The site on this target, a DUF3872 domain-containing protein from Rikenellaceae, posed a mixed chemical problem. Its loops were rich in glutamate, while the neighbouring strands carried small polar and aliphatic side chains. A binder had to accommodate both charged groups and nonpolar surface. All structures and binding outcomes here came from computation, not experiment.

Target: MCAGLLAAACSDGIEVRQEYSFKISTWPLPAEVAPGEEVEIRFTLEREGDYAGAEYGFSWVQTDGKGTLRDSRGMYYTDREEYELRVVPDLDVSDPLAWRFTLWYRPTGSDDPSLRFIVTDNFGQQQEAECSFRLVESDDTV

Starting nanobody and first baseline: EVQLVESGGGVVQPGGSLRLSCVASRITSRKTMMAWYRQTPGNQRDWLATITSSGRLFYADSVKGRFTVSRDNAKNTVYLQMNSLRPEDTALYYCRDVLFDYWGQGTLVTVSS

Co-folded model of the target and the binder:
């Protein structure tokens, strides 16, 4: 069975048996965002198989900057807390090998944000996507 | 940072039962996905069971029907109830916080007559 986690990223050479591999990624994102304006972040969870017994947890970590993350119904997700992925209201499972959902990030501080998005499964696998933005005032061209 | 401490291991006869405990060293308001593993010398750690942040339960085929995972949030403790133990269940048992990849030091279970 193919490992879904990078072996070098696992705890100090300990190898965990994997049942189904997956990968989380974001769609192309702008490099620069205006302070206080929302960034739409679209995700794809690529699954190597349609295993009906898989359940996913979602969390995010702000490694730099300050901001908020919400879903399409206005629920806010607390930094470093884990949520069942199934609670995301727009989770699209119509392609069983490529699940999609959208969250909105709003920078609220002055430092350039850096984010990690982490997906776990019930077999103990963990994958992540990272992004960062440069905060640029929208009026710079005046 | 969270420290995890397993306990409840010991020597038991085939067909017996043990209950393992995994206590987090710090109180936290969040529930994360917690999992149990076991390891024999010279082998990788095998996944056994998971309790999700919402309390859903998952088991490896090798222990399904014999082992039960549960959580007591008031005590920051996750349990593994092991029934109908067999000699091949002899191993060092670990708990893990999957989100942050924290592991305990393990508790030894020996099943022998």
């Amino acid at each position: 069975m193919c490992a879904g986690l990078l072996a070098a990223a696992c705890s100090d050479g300990i190898e965990v048996r994997q049942e189904y591999s997956f990968k989380i990624s974001t769609w192309p994102l702008p490099a620069e965002v205006a302070p206080g304006e929302e960034v739409e972040i679209r995700f794809t969870l690529e699954r190597e198989g349609d295993y009906a017994g898989a359940e996913y947890g979602f969390s995010w970590v702000q490694t730099d900057g300050k901001g908020t993350l919400r879903d399409s119904r206005g629920m806010y997700y607390t930094d470093r807390e884990e949520y069942e992925l199934r609670v995301v209201p727009d989770l699209d499972v119509s392609d069983p090998l490529a699940w999609r959902f959208t969250l909105w990030y709003r920078p609220t501080g002055s430092d350039d944000p850096s984010l990690r998005f982490i997906v776990t499964d019930n077999f103990g696998q963990q994958q992540e996507a990272e992004c960062s933005f440069r905060l640029v005032e929208s009026d710079d061209t005046v | 940072e969270v420290q995890l401490v397993e306990s409840g291991g010991g020597v038991v006869q085939p067909g017996g039962s043990l209950r393992l405990s995994c206590v987090a060293s710090r109180i936290t308001s969040r529930k994360t996905m917690m999992a149990w593993y076991r390891q024999t010398p010279g082998n990788q750690r095998d996944w056994l069971a998971t309790i999700t942040s919402s309390g859903r339960l998952f088991y490896a085929d090798s222990v399904k029907g014999r082992f039960t995972v549960s959580r007591d949030n008031a005590k920051n403790t996750v349990y593994l109830q092991m029934n109908s133990l067999r000699p091949e269940d002899t191993a060092l048992y670990y708990c893990r916080d999957v989100l942050f990849d924290y592991w305990g030091q393990g508790t030894l279970v020996t099943v022998s007559s």

Residues are numbered sequentially along each chain, not by an antibody scheme. All mutations were in the binder.

## Variant 1: V98K, F100G

In CDR3, Val98 lay against target Thr120 and Gly124, its backbone hydrogen-bonded to Gln126, while Phe100 grazed target Arg80. The mutations yielded a much looser predicted binder and were dropped. No reliable pose emerged. Lysine may have put charge where nonpolar contact was needed, or glycine may have slackened the loop.

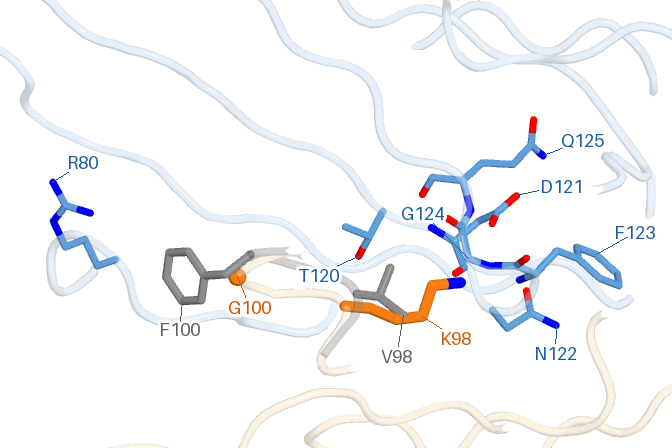
V98K and F100G overlaid on the baseline pose near target Arg80, Thr120 and Gly124, with old side chains gray, new ones orange and target residues blue. The close-ups each come from a single predicted structure, whose polar contacts are dashed; the text goes by what most predictions agree on, which may be fewer bonds.

## Variant 2: M33Y, T52Y

Met33 in CDR1 touched target Asp121 and Asn122 and hydrogen-bonded through its backbone to Glu82. Thr52 in CDR2 hydrogen-bonded to target Glu84. With both tyrosines, predicted affinity fell sharply, and the baseline stood. The placement was uncertain, perhaps because the rings crowded the interface.

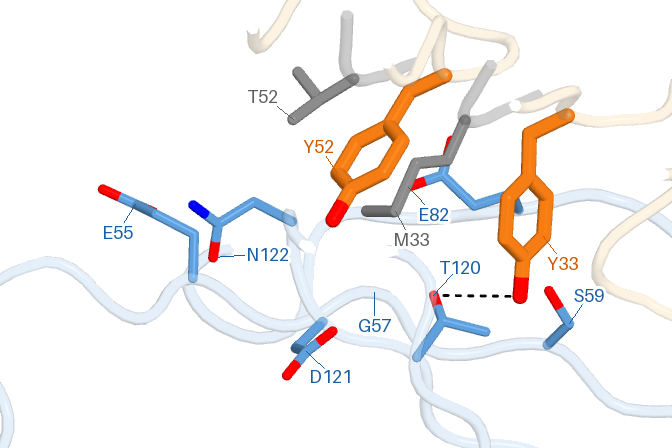
M33Y and T52Y near target Glu55, Glu82, Asp121 and Asn122.

## Variant 3: R56H, L99E

Arg56 in CDR2 formed a salt bridge with target Glu55 but sat near the like charge of Arg86. Leu99 in CDR3 nestled against target Ser59, Glu82 and Ile118, with a backbone hydrogen bond to Gln126. This pair badly hurt modelled binding and was discarded. No dependable complex formed; Glu99 may have been repelled by target Glu82.

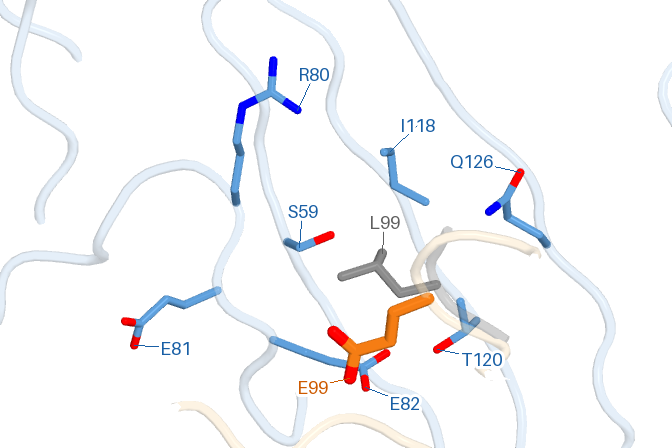
L99E overlaid on the baseline pose near target Ser59, Glu82 and Ile118.

## Variant 4: R56S, F58H

Arg56 paired with target Glu55, and Phe58, also in CDR2, rested on target Glu55 and Asn122. Swapping in serine and histidine gave a stronger predicted binder, the new baseline. Ser56 hydrogen-bonded to Glu55, and His58 kept the ring contacts while adding hydrogen bonds to both partners. These bonds, along with relief of repulsion from target Arg86, probably outweighed the lost salt bridge, though neither mutation was tested alone.

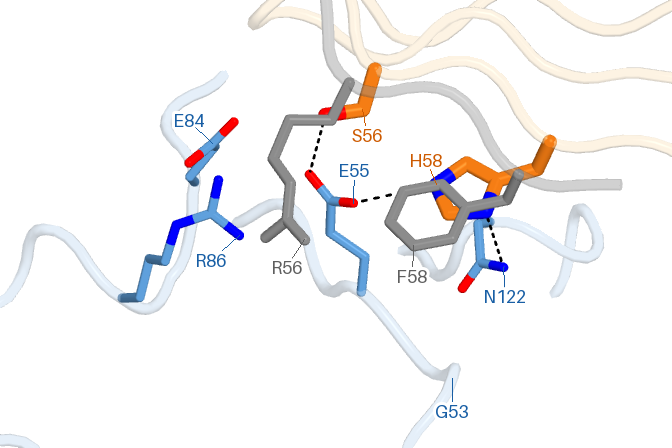
F58H and R56S near target Glu55, Arg86 and Asn122.

## Variant 5: M33L, F100E

Met33 now touched target Thr120, Asp121 and Asn122, and Phe100 leaned on target Arg80. These mutations yielded a far looser binder in the model and were not kept. With no trustworthy pose, a Glu100 salt bridge to Arg80 remained hypothetical. Losing the ring or methionine's flexible reach may have been costly.

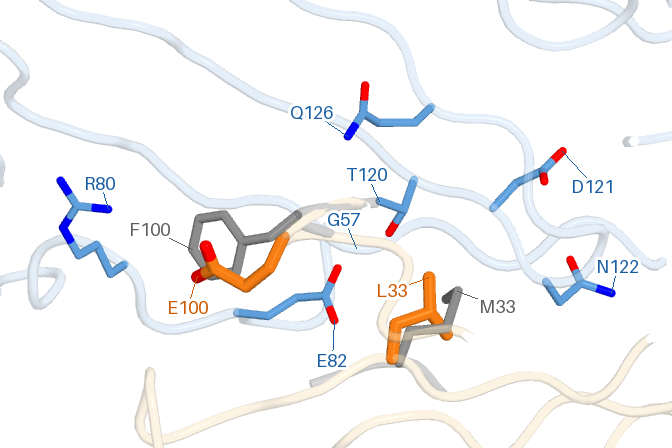
M33L and F100E overlaid on the baseline pose near target Arg80, Thr120 and Asp121.

## Variant 6: S56D, L99S

Ser56 hydrogen-bonded to target Glu55, and Leu99 covered target Ser59, Glu82 and Ile118. Where both were replaced, computed affinity plunged, leaving the baseline unchanged. The complex was poorly defined. Aspartate plausibly repelled Glu55, and serine offered little of leucine's nonpolar bulk.

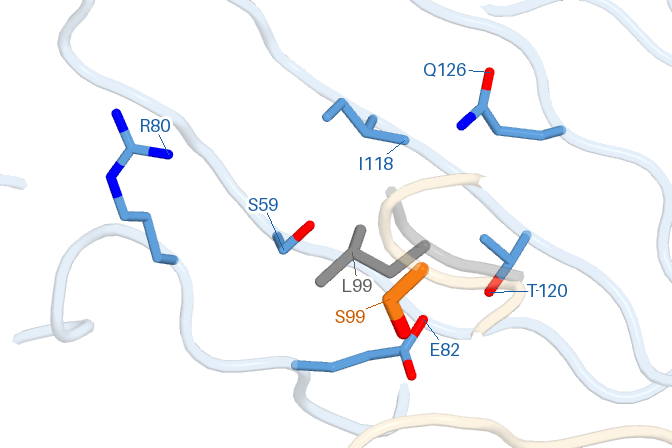
L99S overlaid on the baseline pose near target Ser59, Glu82 and Ile118.

## Variant 7: R96N, L99K

Arg96 in CDR3 hydrogen-bonded to the backbone of target Gly124, and Leu99 lay between target Glu82 and Ile118. The pair greatly harmed predicted binding and was set aside. No convincing pose remained. Asparagine may have fallen short of Gly124, and lysine may have suited Ile118 poorly despite the nearby glutamate.

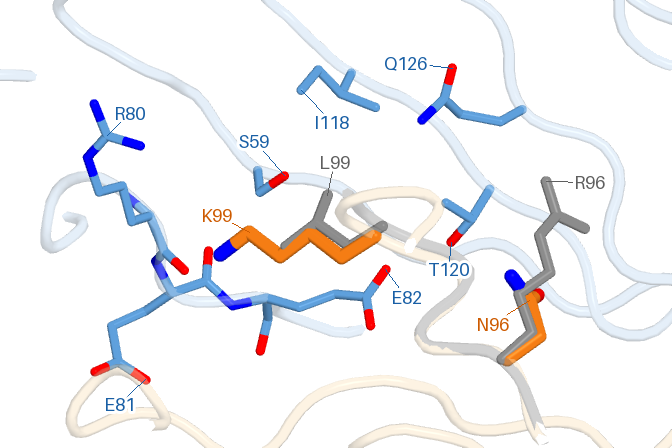
L99K and R96N overlaid on the baseline pose, with target Ser59, Glu82 and Ile118.

## Variant 8: S54R, L99D

Ser54 in CDR2 touched and hydrogen-bonded to target Glu84, while Leu99 contacted target Ser59, Glu82 and Ile118. Arginine and aspartate left a much weaker predicted binder, which was dropped. Its position was unresolved. Arginine was possibly too large, and aspartate would have brought negative charge beside Glu82.

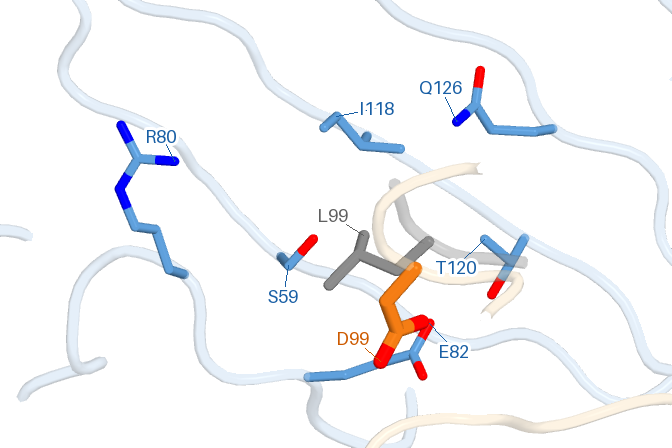
L99D overlaid on the baseline pose near target Ser59, Glu82 and Ile118.

## Variant 9: T32S, R96Y

Thr32 in CDR1 only brushed target Glu82, and Arg96 bonded to the target's Gly124 backbone. Applied together, the mutations gave far looser modelled binding, so the baseline held. No reliable pose was found. A rigid tyrosine may have been unable to reproduce arginine's hydrogen bond, though T32S could also have contributed.

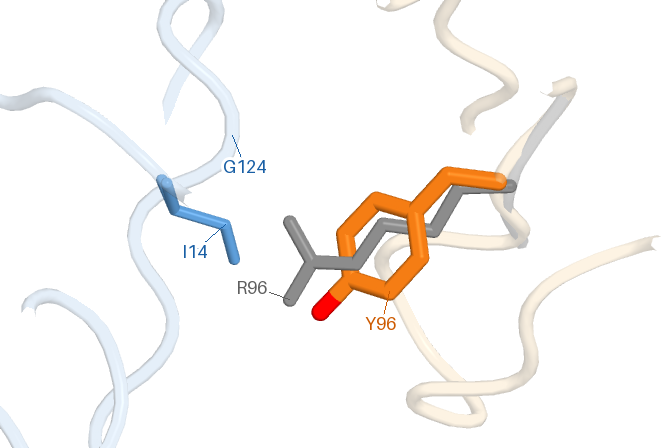
R96Y overlaid on the baseline pose near target Ile14 and Gly124.

## Variant 10: S53T, V98I

Ser53 in CDR2 touched target Glu82. Val98 lay on target Thr120 and Gly124, with a backbone bond to Gln126. With these mutations, predicted affinity climbed, and the variant became the baseline. Thr53 and Ile98 kept the side-chain contacts, although the Gln126 bond was lost. Met33 gained contact with target Tyr56 and left Thr120 and Asn122. Slightly larger side chains may have fitted more snugly, but the contacts did not clearly explain the gain.

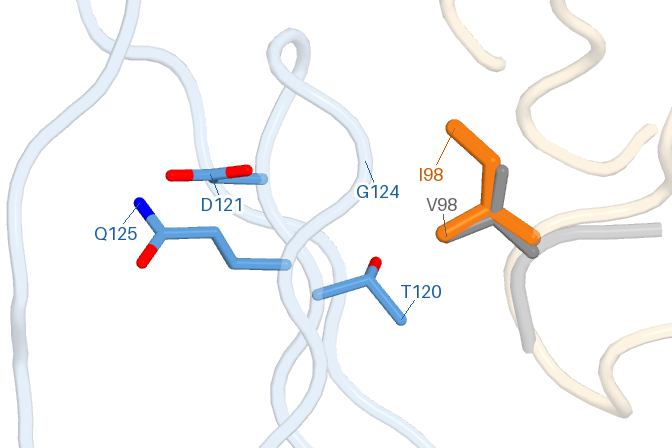
V98I near target Thr120, Asp121, Gly124 and Gln125.

## Variant 11: R30S, T53V

Arg30 in CDR1 touched target Glu81 and hydrogen-bonded to the Arg80 backbone, while Thr53 rested on target Glu82. This pair helped predicted binding and was carried forward. Val53 still touched Glu82, and Ser30 made no lasting contact. Binder Lys31, however, gained a salt bridge to Glu81 and a backbone-to-backbone hydrogen bond with Glu82. Removing arginine may have let Lys31 move in, although valine's share could not be separated.

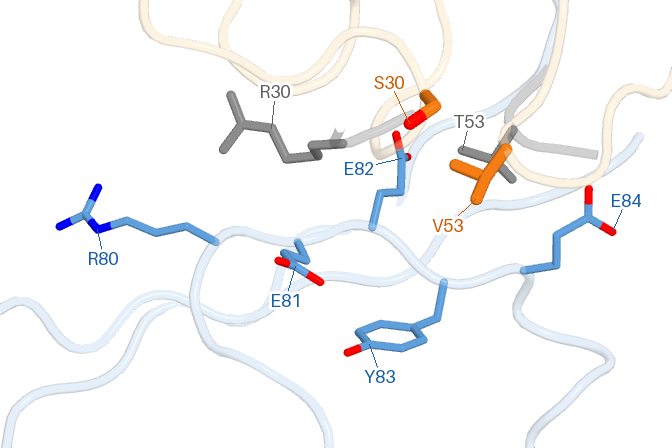
T53V and R30S near target Arg80, Glu81 and Glu82.

## Variant 12: S54N, S56I

Ser54 held target Glu84 through backbone and side-chain hydrogen bonds, and Ser56 bonded to target Glu55. Swapping in asparagine and isoleucine produced a far weaker computed binder, which was discarded. The pose was uncertain. Isoleucine could not donate a side-chain hydrogen bond, and asparagine may have fitted Glu84 less well.

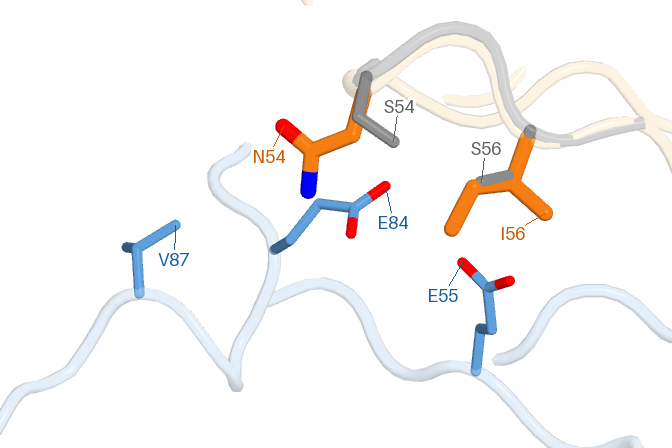
S54N and S56I overlaid on the baseline pose near target Glu55 and Glu84.

## Variant 13: F100A, D101P

Phe100 now lay against target Val61 and Arg80, while its CDR3 neighbour Asp101 had no persistent partner on the target. The mutations yielded a much looser predicted binder and were not retained. No dependable complex emerged. Alanine removed the ring, and proline may have distorted the loop.

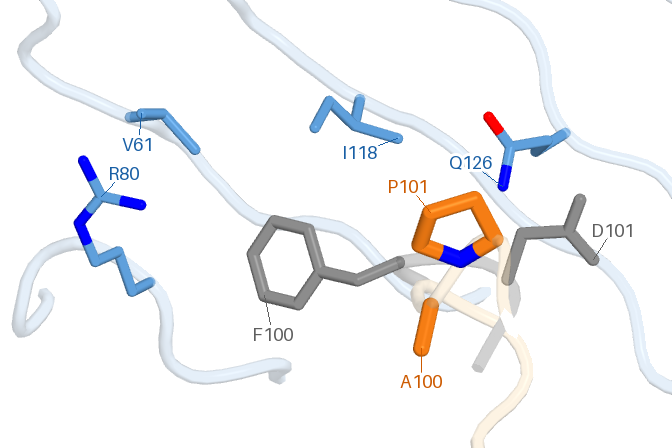
F100A and D101P overlaid on the baseline pose near target Val61 and Arg80.

## Variant 14: S54D, F100D

Ser54 bonded to target Glu84, and Phe100 covered target Val61 and Arg80. With aspartate at both positions, expected affinity dropped steeply, and the baseline stayed. The model gave no settled placement. Asp54 probably repelled Glu84, and Asp100 lacked a nonpolar face for Val61.

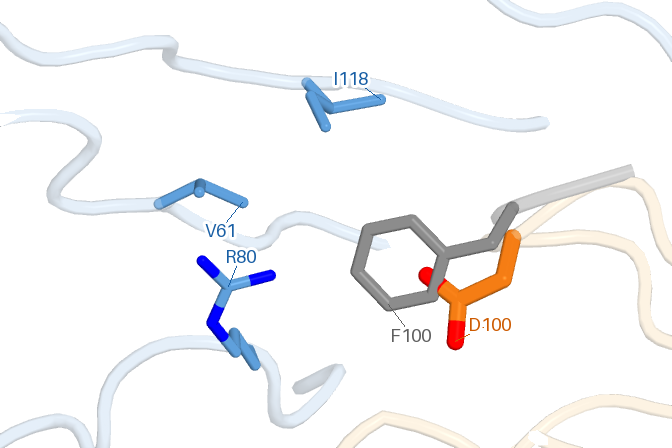
F100D overlaid on the baseline pose near target Val61, Arg80 and Ile118.

## Variant 15: M33R, R96L

Met33 touched target Tyr56 and Asp121, its backbone bonded to Glu82, and Arg96 bonded to target Gly124. The pair severely hurt predicted binding and was dropped. No credible pose remained. Leucine lacked a side-chain donor for Gly124, and arginine may have been too bulky at position 33.

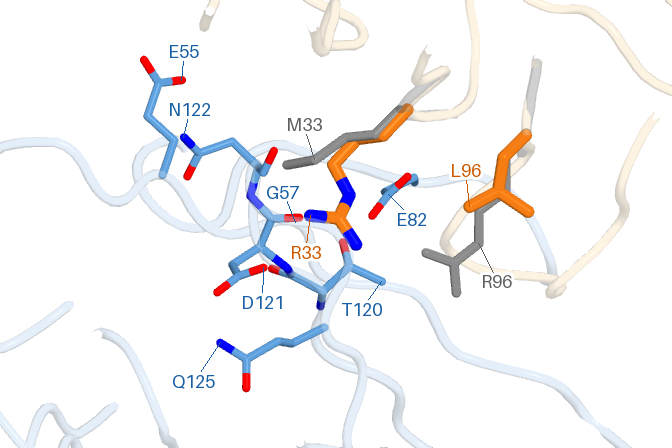
M33R and R96L overlaid on the baseline pose, with target Glu82, Asp121 and Asn122.

## The final design

Variant 11 was the best overall, carrying R30S, S53V, R56S, F58H and V98I. It was predicted to bind far better than the starting nanobody, with a confidently modelled interface.

Final sequence: EVQLVESGGGVVQPGGSLRLSCVASRITSSKTMMAWYRQTPGNQRDWLATITVSGSLHYADSVKGRFTVSRDNAKNTVYLQMNSLRPEDTALYYCRDILFDYWGQGTLVTVSS

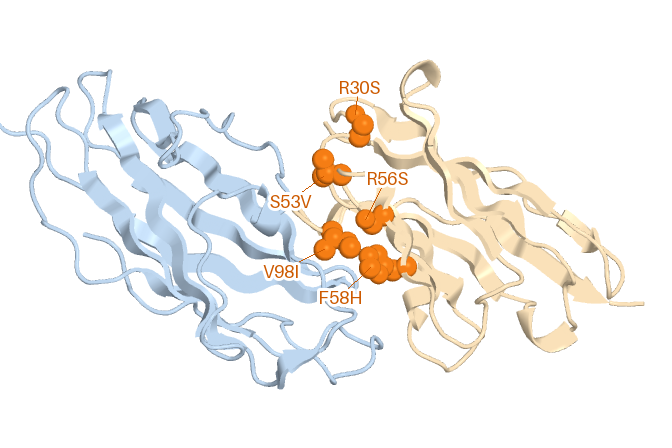
The final complex, with the target pale blue, the binder pale orange and side chains that differ from the start as orange spheres.

## What the target wanted

Along the acidic loops, the predictions favored mostly compact hydrogen-bonding groups: binder Thr52 and Ser54 for target Glu84, Ser56 for Glu55, and His58 for Glu55 and Asn122. Binder Lys31, next to a small residue at 30, supplied a salt bridge to Glu81, while Thr32 and Val53 met Glu82. The unvaried framework Trp47 and CDR2 Thr50 held the target's Asn122 backbone.

Elsewhere, the predictions favored nonpolar side chains: binder Met33 against target Tyr56, Ile98 on Thr120 and Gly124, Leu99 on Ser59 and Ile118, and Phe100 on Val61 and Arg80. Binder Arg96 provided a long donor for the Gly124 backbone.

They disfavored acids facing the target's glutamates, charged or small polar residues at binder positions 98 to 100, loss of the Phe100 ring, and replacement of Met33, Ser54 or Arg96. Because every mutation came paired with another, these preferences remained inferences about individual positions.